# Nanobody variants against a dinitrogenase iron-molybdenum cofactor biosynthesis protein

The target was a dinitrogenase iron-molybdenum cofactor biosynthesis protein from Coriobacteriia.

Target sequence: MKVAIPSETGEGLTSIRSGHFGHTPWFTLVTIEDGQVTGVESVKNVDHDEVGCGGVIEFAHNLGIDAMICAGMGQPPFMRFTQYGVDIYLEQETPMVGDVVNKFIAGDCTRMVLENACSHHH

Starting nanobody, numbered sequentially along the chain: QVQLVESGGGLVQPGGSLRLSCAASGFPFIIYAMNWVRQPPGKGLEWVSGIRSVGGETTYADSVEGRFTIIRDNDKKMVYLQMTSLKTEDTAVYYCAREGAYSYDGRIEGLSVEGQGTQVTVSS

A model of the two together, with the target as the first chain:
């Protein structure tokens, strides 16, 4: 499976995560097979100011991902990713991409469902 | 639990300077872009400045560019706003905000305002 992680740098598994998928400068793409990382690629994001949130969602979907690991996501982008068959996982504690990928493989990331979306705002 | 505590506001004359501080705790500070937003009297929130967590890229509203400088210290979990050449239209309550969950329709809704703010008053 291929998983995208919004990232502040383009250094693969040693990248720092980004807290916002739309404004993130990079996506780290991780290929996972049989609970093992088998591929890592860093991809520059498109300019959110030029393409808007919808353009970022289209760009991310076109990377051929099965899932994304985010620190948070609103309901509208979540619904769009769901329509594309992209699962959203939430994890808010881990700064490093490689470490959050290990949590994901261990099943320790919460899968986002409609009730976990933007309705938990403060 | 997320906490953002703003300080450093005050009363200054036009042309004056202030440095605002924001102390952050309760979250992994380094993964979030940080921002300043402000609320002028009788108006809604307006975005002032932002800074990325890594690489130090900064952005500014046109109305403050060249006069304000956003700074962050990741080791101390602090954000600062160095304000110079202050104008009466800079009078507002200033809030520190972390970039959080993205809303499809609004950039302001993607910023988490948690603190009480700090008042800046620019008056003769």
């Amino acid at each position: 499976m291929k998983v995208a992680i919004p990232s502040e740098t383009g250094e693969g598994l040693t990248s720092i995560r980004s807290g916002h998928f739309g404004h993130t400068p990079w996506f780290t793409l991780v290929t996972i097979e049989d609970g093992q990382v088998t591929g890592v690629e860093s991809v520059k994001n498109v300019d959110h100011d030029e393409v808007g949130c919808g353009g970022v969602i289209e760009f991310a979907h076109n990377l051929g991902i099965d899932a994304m690991i985010c620190a948070g996501m609103g309901q509208p982008p979540f619904m769009r990713f769901t329509q594309y068959g992209v699962d959203i996982y939430l994890e808010q504690e881990t700064p490093m991409v490689g470490d959050v990928v290990n949590k994901f493989i261990a099943g320790d990331c919460t899968r986002m469902v409609l009730e976990n979306a933007c309705s938990h705002h403060h | 639990q997320v906490q953002l505590v703003e300080s450093g506001g005050g009363l200054v004359q036009p042309g004056g300077s202030l440095r605002l501080s924001c102390a952050a705790s309760g979250f992994p500070f380094i993964i979030y872009a940080m921002n300043w937003v402000r609320q002028p009297p009788g108006k809604g929130l307006e975005w002032v400045s932002g800074i990325r967590s890594v690489g130090g890229e900064t952005t500014y509203a046109d109305s403050v560019e060249g006069r304000f400088t956003i700074i962050r210290d990741n080791d101390k979990k602090m954000v600062y706003l160095q304000m110079t050449s202050l104008k009466t239209e800079d009078t507002a309550v200033y809030y520190c905000a972390r970039e959080g969950a993205y809303s499809y329709d609004g950039r302001i809704e993607g910023l988490s305002v948690e603190g009480q703010g700090t008042q800046v008053t620019v008056s003769s």

All structures and binding effects were computed rather than measured, and may not hold in reality.

## Binder loops facing target Ile16, His20 and Glu93

The first design changed binder isoleucine 30 to arginine and tyrosine 102 to lysine. Ile30 had rested against target Ile16, while Tyr102 had grazed target His20, Met73 and Gly74. For this pair, the model expected binding to fall sharply. No reliable bound structure emerged, so the starting nanobody remained the incumbent. A charge beside hydrophobic Ile16 may have been costly, but either mutation could have been responsible.

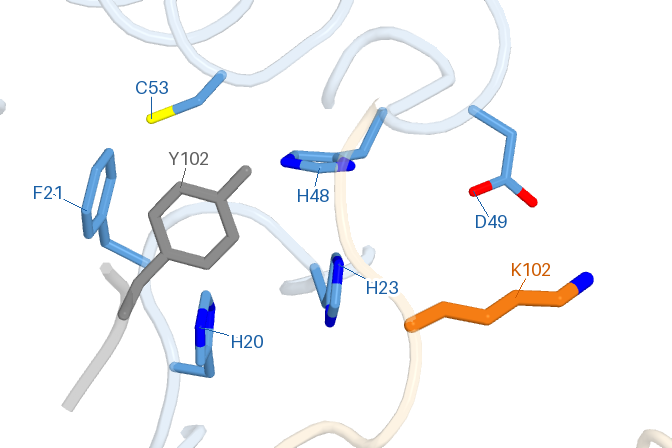
Tyrosine 102 to lysine, overlaid on the earlier pose, with the old side chain gray, the new one orange and target residues including His20, His48 and Asp49 blue. Only one of the repeated predictions is pictured each time, with dashes for its possible hydrogen bonds; the text counts only contacts that most of the models share.

The next design changed binder proline 28 to threonine, where the proline had leaned on target Glu93. Here the mutation raised predicted binding, and the design became the incumbent. Thr28 hydrogen-bonded to the backbone of target Gln92 and Glu93 and lay against Glu93 and Pro95. Its hydroxyl probably suited this exposed loop backbone, to which proline could donate no hydrogen bond.

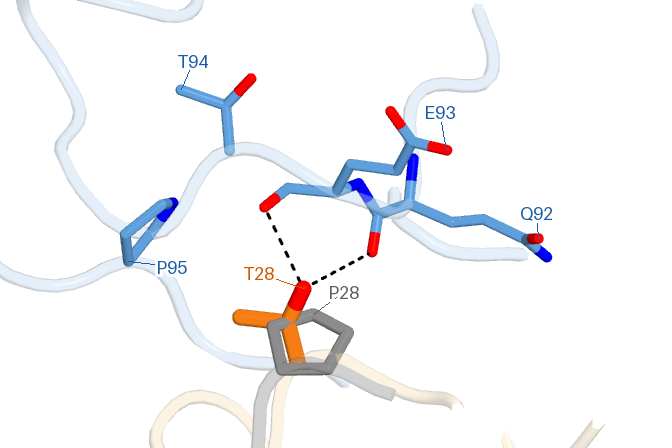
Proline 28 to threonine, beside target Gln92, Glu93 and Pro95.

Binder isoleucine 31 to valine was then paired with valine 54 to leucine. Ile31 had contacted target Arg17 and Pro95 and shared a backbone hydrogen bond with Gly19; Val54 had touched target Glu8, Thr9 and Ile16. For this binder, the pair greatly hindered predicted binding and was dropped. The nanobody could not be placed with confidence. Both mutations preserved hydrophobicity, which suggested that shape mattered at one or both sites.

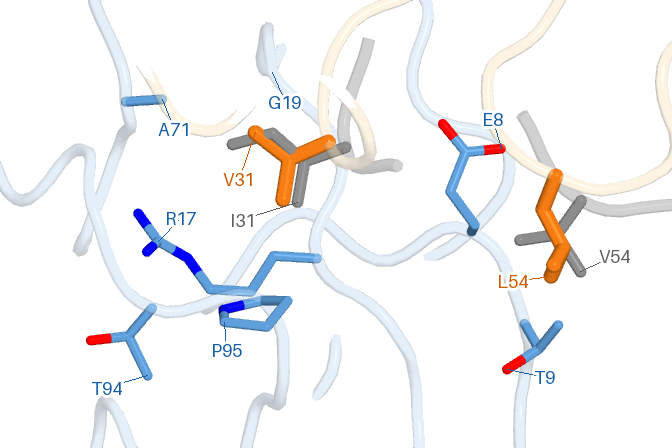
Isoleucine 31 to valine and valine 54 to leucine, with target Glu8, Thr9, Arg17 and Pro95.

## CDR3 and the contacts around target Gly19 and His20

Another design changed serine 103 to glycine in CDR3, the binder's third recognition loop, where the serine had brushed target His20 and Cys53. With this modification, predicted affinity held about steady, and the incumbent stayed. Gly103 made no lasting target contact, and the serine had apparently contributed little.

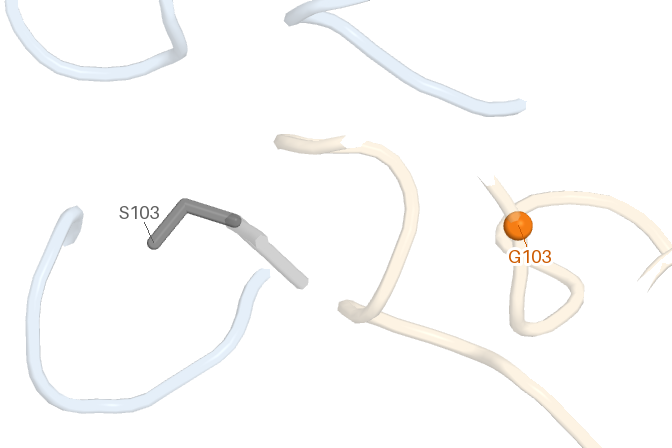
Serine 103 to glycine, with the old binder overlaid on the new pose and no target residue near enough to draw.

Binder isoleucine 31 to proline came with tyrosine 104 to lysine. Ile31 had engaged target Arg17, Gly19 and Pro95, whereas Tyr104 had only skimmed target His48. The pair was expected to weaken the complex severely and was not kept. No dependable pose was found. Proline lacks an amide hydrogen and restricts the backbone, so it may have disrupted the bond to Gly19, although the lysine's share was unknown.

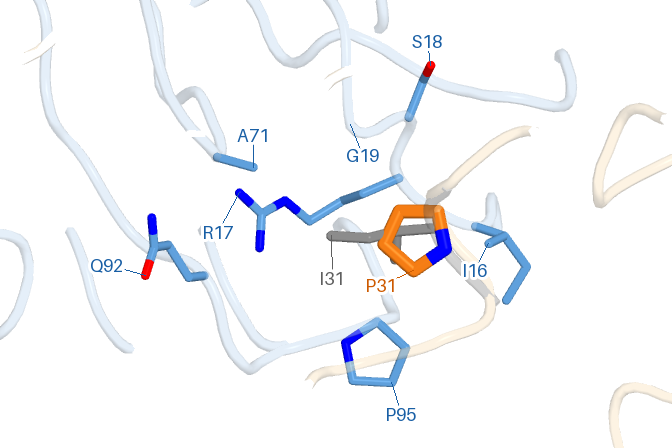
Isoleucine 31 to proline, overlaid on the earlier pose near target Arg17, Gly19 and Pro95.

Binder tyrosine 102 to phenylalanine removed the hydroxyl from a ring that lay on target Met73 and Gly74. The mutation was expected to leave binding much as it was, and Tyr102 stayed. Phe102 touched the same residues, suggesting that the ring supplied this contact.

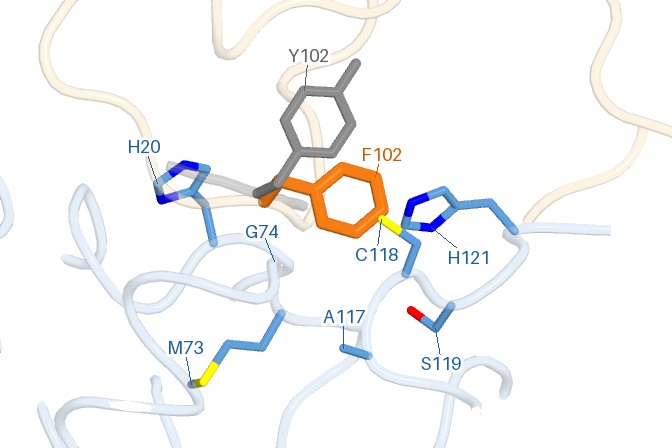
Tyrosine 102 to phenylalanine, with target His20, Met73 and Gly74.

Binder serine 103 to glycine returned alongside glycine 106 to glutamine. Ser103 had lightly touched target His20 and Cys53, and Gly106 had no regular partner. For these mutations, the model expected binding to rise, and both entered the incumbent. Gly103 only grazed target Cys53 and Pro77, and Gln106 found no stable contact, so the contacts did not explain the gain. Since Gly103 alone had been neutral, the glutamine or the combination was probably responsible.

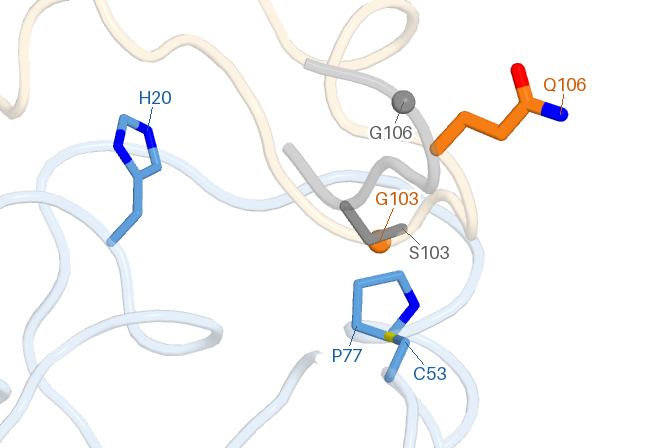
Serine 103 to glycine and glycine 106 to glutamine, with target His20, Cys53 and Pro77.

The following design changed binder glycine 100 to asparagine, at a position whose backbone hydrogen-bonded to target His20. Here the mutation kept predicted binding about steady and was not adopted. The backbone bond persisted, as it needed no particular side chain. Binder Glu99 gained a hydrogen bond to target His23, apparently to little effect.

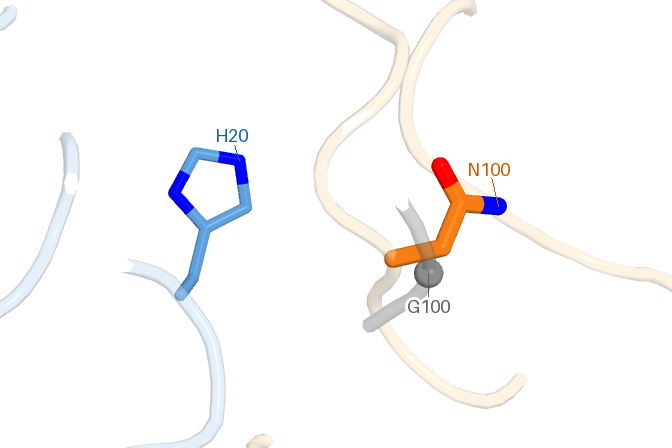
Glycine 100 to asparagine, beside target His20.

## Around target Glu8, Arg17 and Asp49

Binder isoleucine 31 to arginine was combined with arginine 52 to serine. Ile31 had sat against target Arg17 and Pro95 and bonded to Gly19. Arg52 had formed a salt bridge with target Glu8, bonded to the His23 backbone and touched His23 and Pro25. For this binder, the pair strongly hindered predicted binding and was discarded. No trustworthy complex emerged. Repulsion from Arg17 and loss of the salt bridge were both plausible causes.

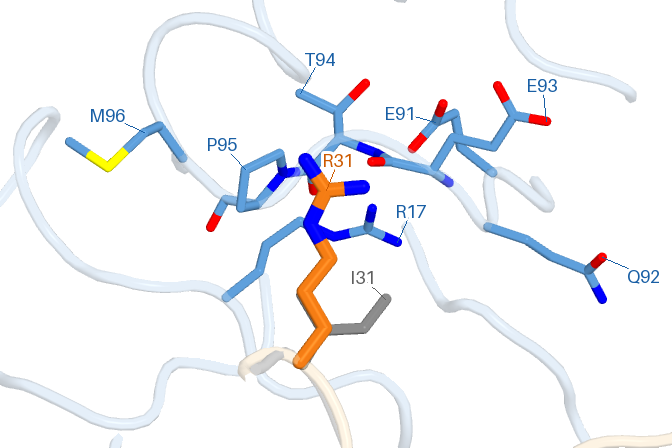
Isoleucine 31 to arginine, overlaid on the earlier pose near target Arg17, Glu93 and Pro95.

Binder glycine 100 to asparagine was next joined by arginine 107 to glycine. Gly100 had bonded through its backbone to target His20, and Arg107 had formed a salt bridge with target Asp49. With these modifications, predicted affinity rose, and both were carried forward. Asn100 kept the His20 bond, while Gly107 had no steady partner. Binder Ser53 and Glu99 gained hydrogen bonds to target Glu8 and His23, respectively, and binder Tyr32 lost contact with target Ala71. Asn100 alone had been neutral, so Gly107, perhaps together with it, may have let the loop settle in a way that outweighed the lost salt bridge.

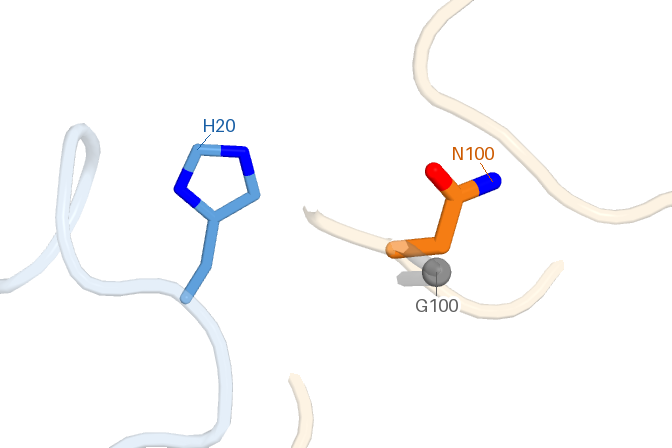
Glycine 100 to asparagine, shown with target His20.

Binder threonine 28 to alanine was tried with arginine 52 to serine. Thr28 had bonded to the backbone of target Gln92 and Glu93, and Arg52 to target Glu8 and the His23 backbone. The pair was expected to weaken the complex greatly, and the incumbent stood. Ala28 merely brushed Gln92 and Glu93, and Ser52 made no lasting contact. Binder Val54 also lost target Thr9, and binder Ala101 lost target His20 and Gly74. Removing both polar anchors probably loosened the wider interface.

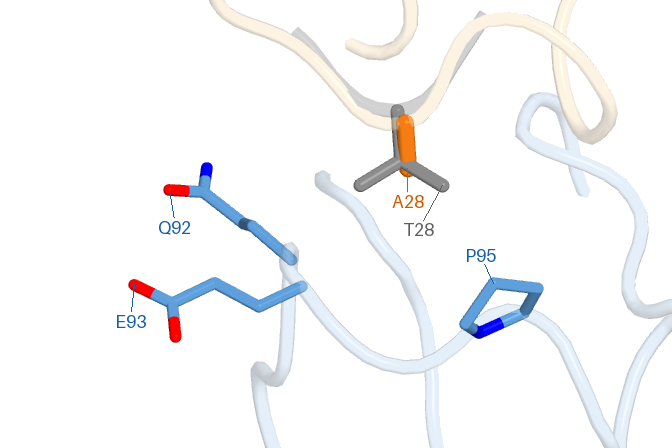
Threonine 28 to alanine, beside target Gln92, Glu93 and Pro95.

Binder isoleucine 30 to glutamate accompanied isoleucine 31 to valine. Ile30 had covered target Ile16, and Ile31 had fitted against target Arg17, Gly19 and Pro95. These mutations were expected to weaken binding markedly and were dropped. The bound pose was uncertain. A carboxylate beside Ile16, a shorter side chain at 31, or both may have spoiled the packing.

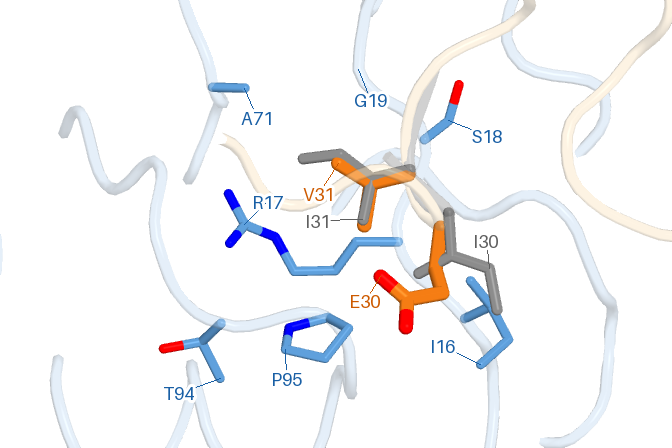
Isoleucine 30 to glutamate and isoleucine 31 to valine, with target Ile16, Arg17, Gly19 and Pro95.

Binder isoleucine 31 to threonine was paired with serine 53 to tyrosine. Ile31 had the same partners as before, and Ser53 had hydrogen-bonded to target Glu8. For this pair, the model expected binding to fall steeply, and neither was kept. No convincing pose resulted. Threonine may have been too small or polar, or tyrosine too bulky beside Glu8.

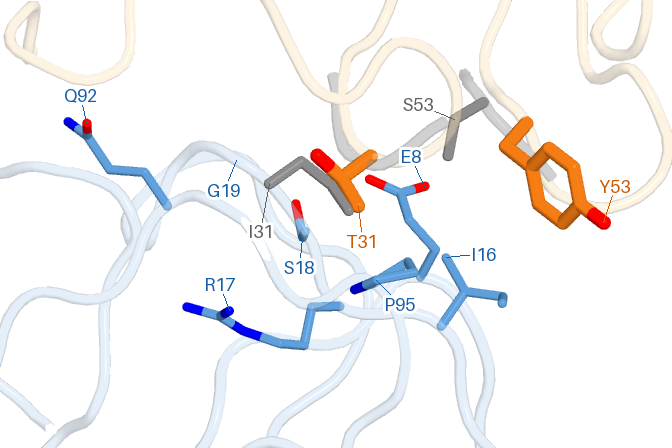
Isoleucine 31 to threonine and serine 53 to tyrosine, with target Glu8, Arg17, Gly19 and Pro95.

## Packing at target Cys53, Gly72 and Ile16

Binder glycine 103 to serine came with tyrosine 104 to asparagine. Gly103 had skimmed target Gly74 and Pro77, and Tyr104 had rested on target Cys53 and Pro76. Here the pair raised predicted binding and entered the incumbent. The Ser103 backbone bonded to target His20, and Asn104 lay against Cys53 and Pro77. Binder Tyr102 gained packing with target Gly72 and Met73, and binder Gln106 bonded to target His48. Meanwhile, binder Asn100 and Ala101 lost their His20 contacts, and Ala101 its bond to Gly74. The benefit seemed to come from a reseated loop and could not be assigned to either mutation.

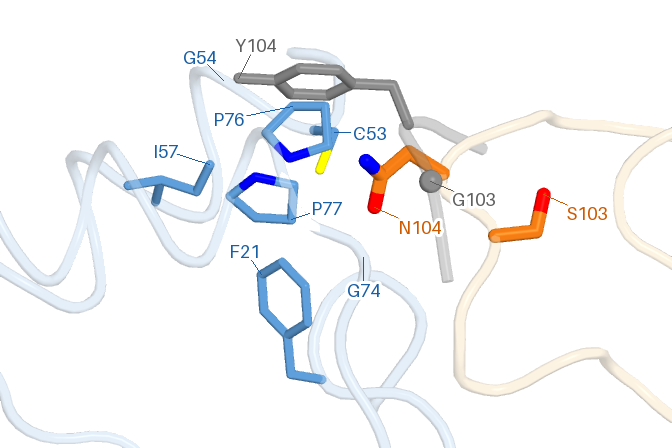
Glycine 103 to serine and tyrosine 104 to asparagine, with target Cys53, Gly74, Pro76 and Pro77.

Binder isoleucine 30 to tryptophan enlarged the side chain resting on target Ile16. For this binder, the mutation severely hindered predicted binding, so Ile30 stayed. Trp30 still touched Ile16 and also reached target Pro95, leaving the loss unexplained by contacts. The large ring may have fitted poorly.

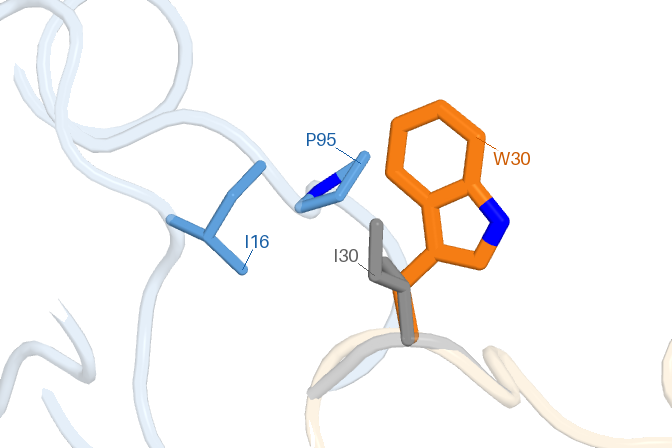
Isoleucine 30 to tryptophan, beside target Ile16 and Pro95.

Binder alanine 101 to glycine was combined with asparagine 104 to histidine. Ala101 had contacted target Ala71 and Gly72, and Asn104 target Cys53 and Pro77. With these modifications, predicted affinity fell, and the incumbent remained. Gly101 only grazed target Gly19, His20, Gly72 and Met73, while His104 lay on Cys53 and Pro76, as tyrosine had. The lost methyl group or the return of a ring at 104 could have accounted for the decline.

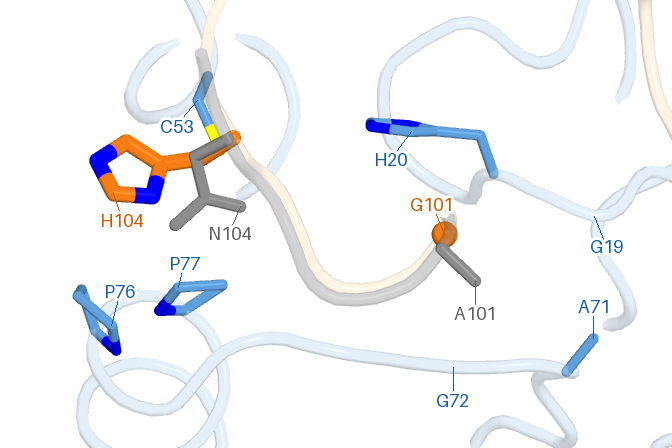
Alanine 101 to glycine and asparagine 104 to histidine, with target Cys53, Ala71, Gly72, Pro76 and Pro77.

## The whole interface

The best design carried proline 28 to threonine, glycine 100 to asparagine, tyrosine 104 to asparagine, glycine 106 to glutamine and arginine 107 to glycine, with position 103 back at serine. Its predicted binding was far better than the start's, and its interface was modelled with confidence.

Best design: QVQLVESGGGLVQPGGSLRLSCAASGFTFIIYAMNWVRQPPGKGLEWVSGIRSVGGETTYADSVEGRFTIIRDNDKKMVYLQMTSLKTEDTAVYYCARENAYSNDQGIEGLSVEGQGTQVTVSS

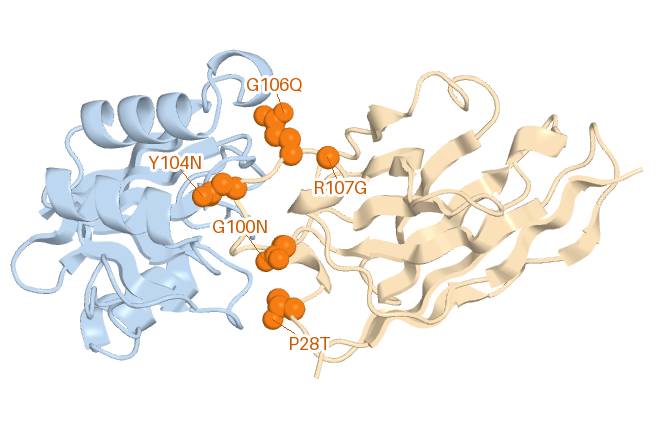
The final complex, with the target pale blue, the binder pale orange and side chains that differ from the start as orange spheres.

The predictions favored a small hydrogen-bonding side chain, threonine, at binder position 28 for the backbone of target Gln92 and Glu93. They favored isoleucines at 30 and 31 for target Ile16, Arg17, Gly19 and Pro95. Binder Arg52 and Ser53 supplied a positive charge and a hydroxyl for target Glu8, with compact Val54 against Thr9 and Ile16.

In CDR3, the favored arrangement put binder Glu99 at target His23, Ala101 and an aromatic ring at 102 along target Ala71 to Met73, and the Ser103 backbone at His20. Binder Asn104 met target Cys53 and Pro77, and Gln106 met His48, while the salt bridge to target Asp49 was dispensable.

The predictions disfavored tryptophan at binder position 30, along with every design that put a charge there or replaced Ile31 or Arg52. Apart from the tryptophan, those mutations were only tried in pairs, so their individual costs remained uncertain.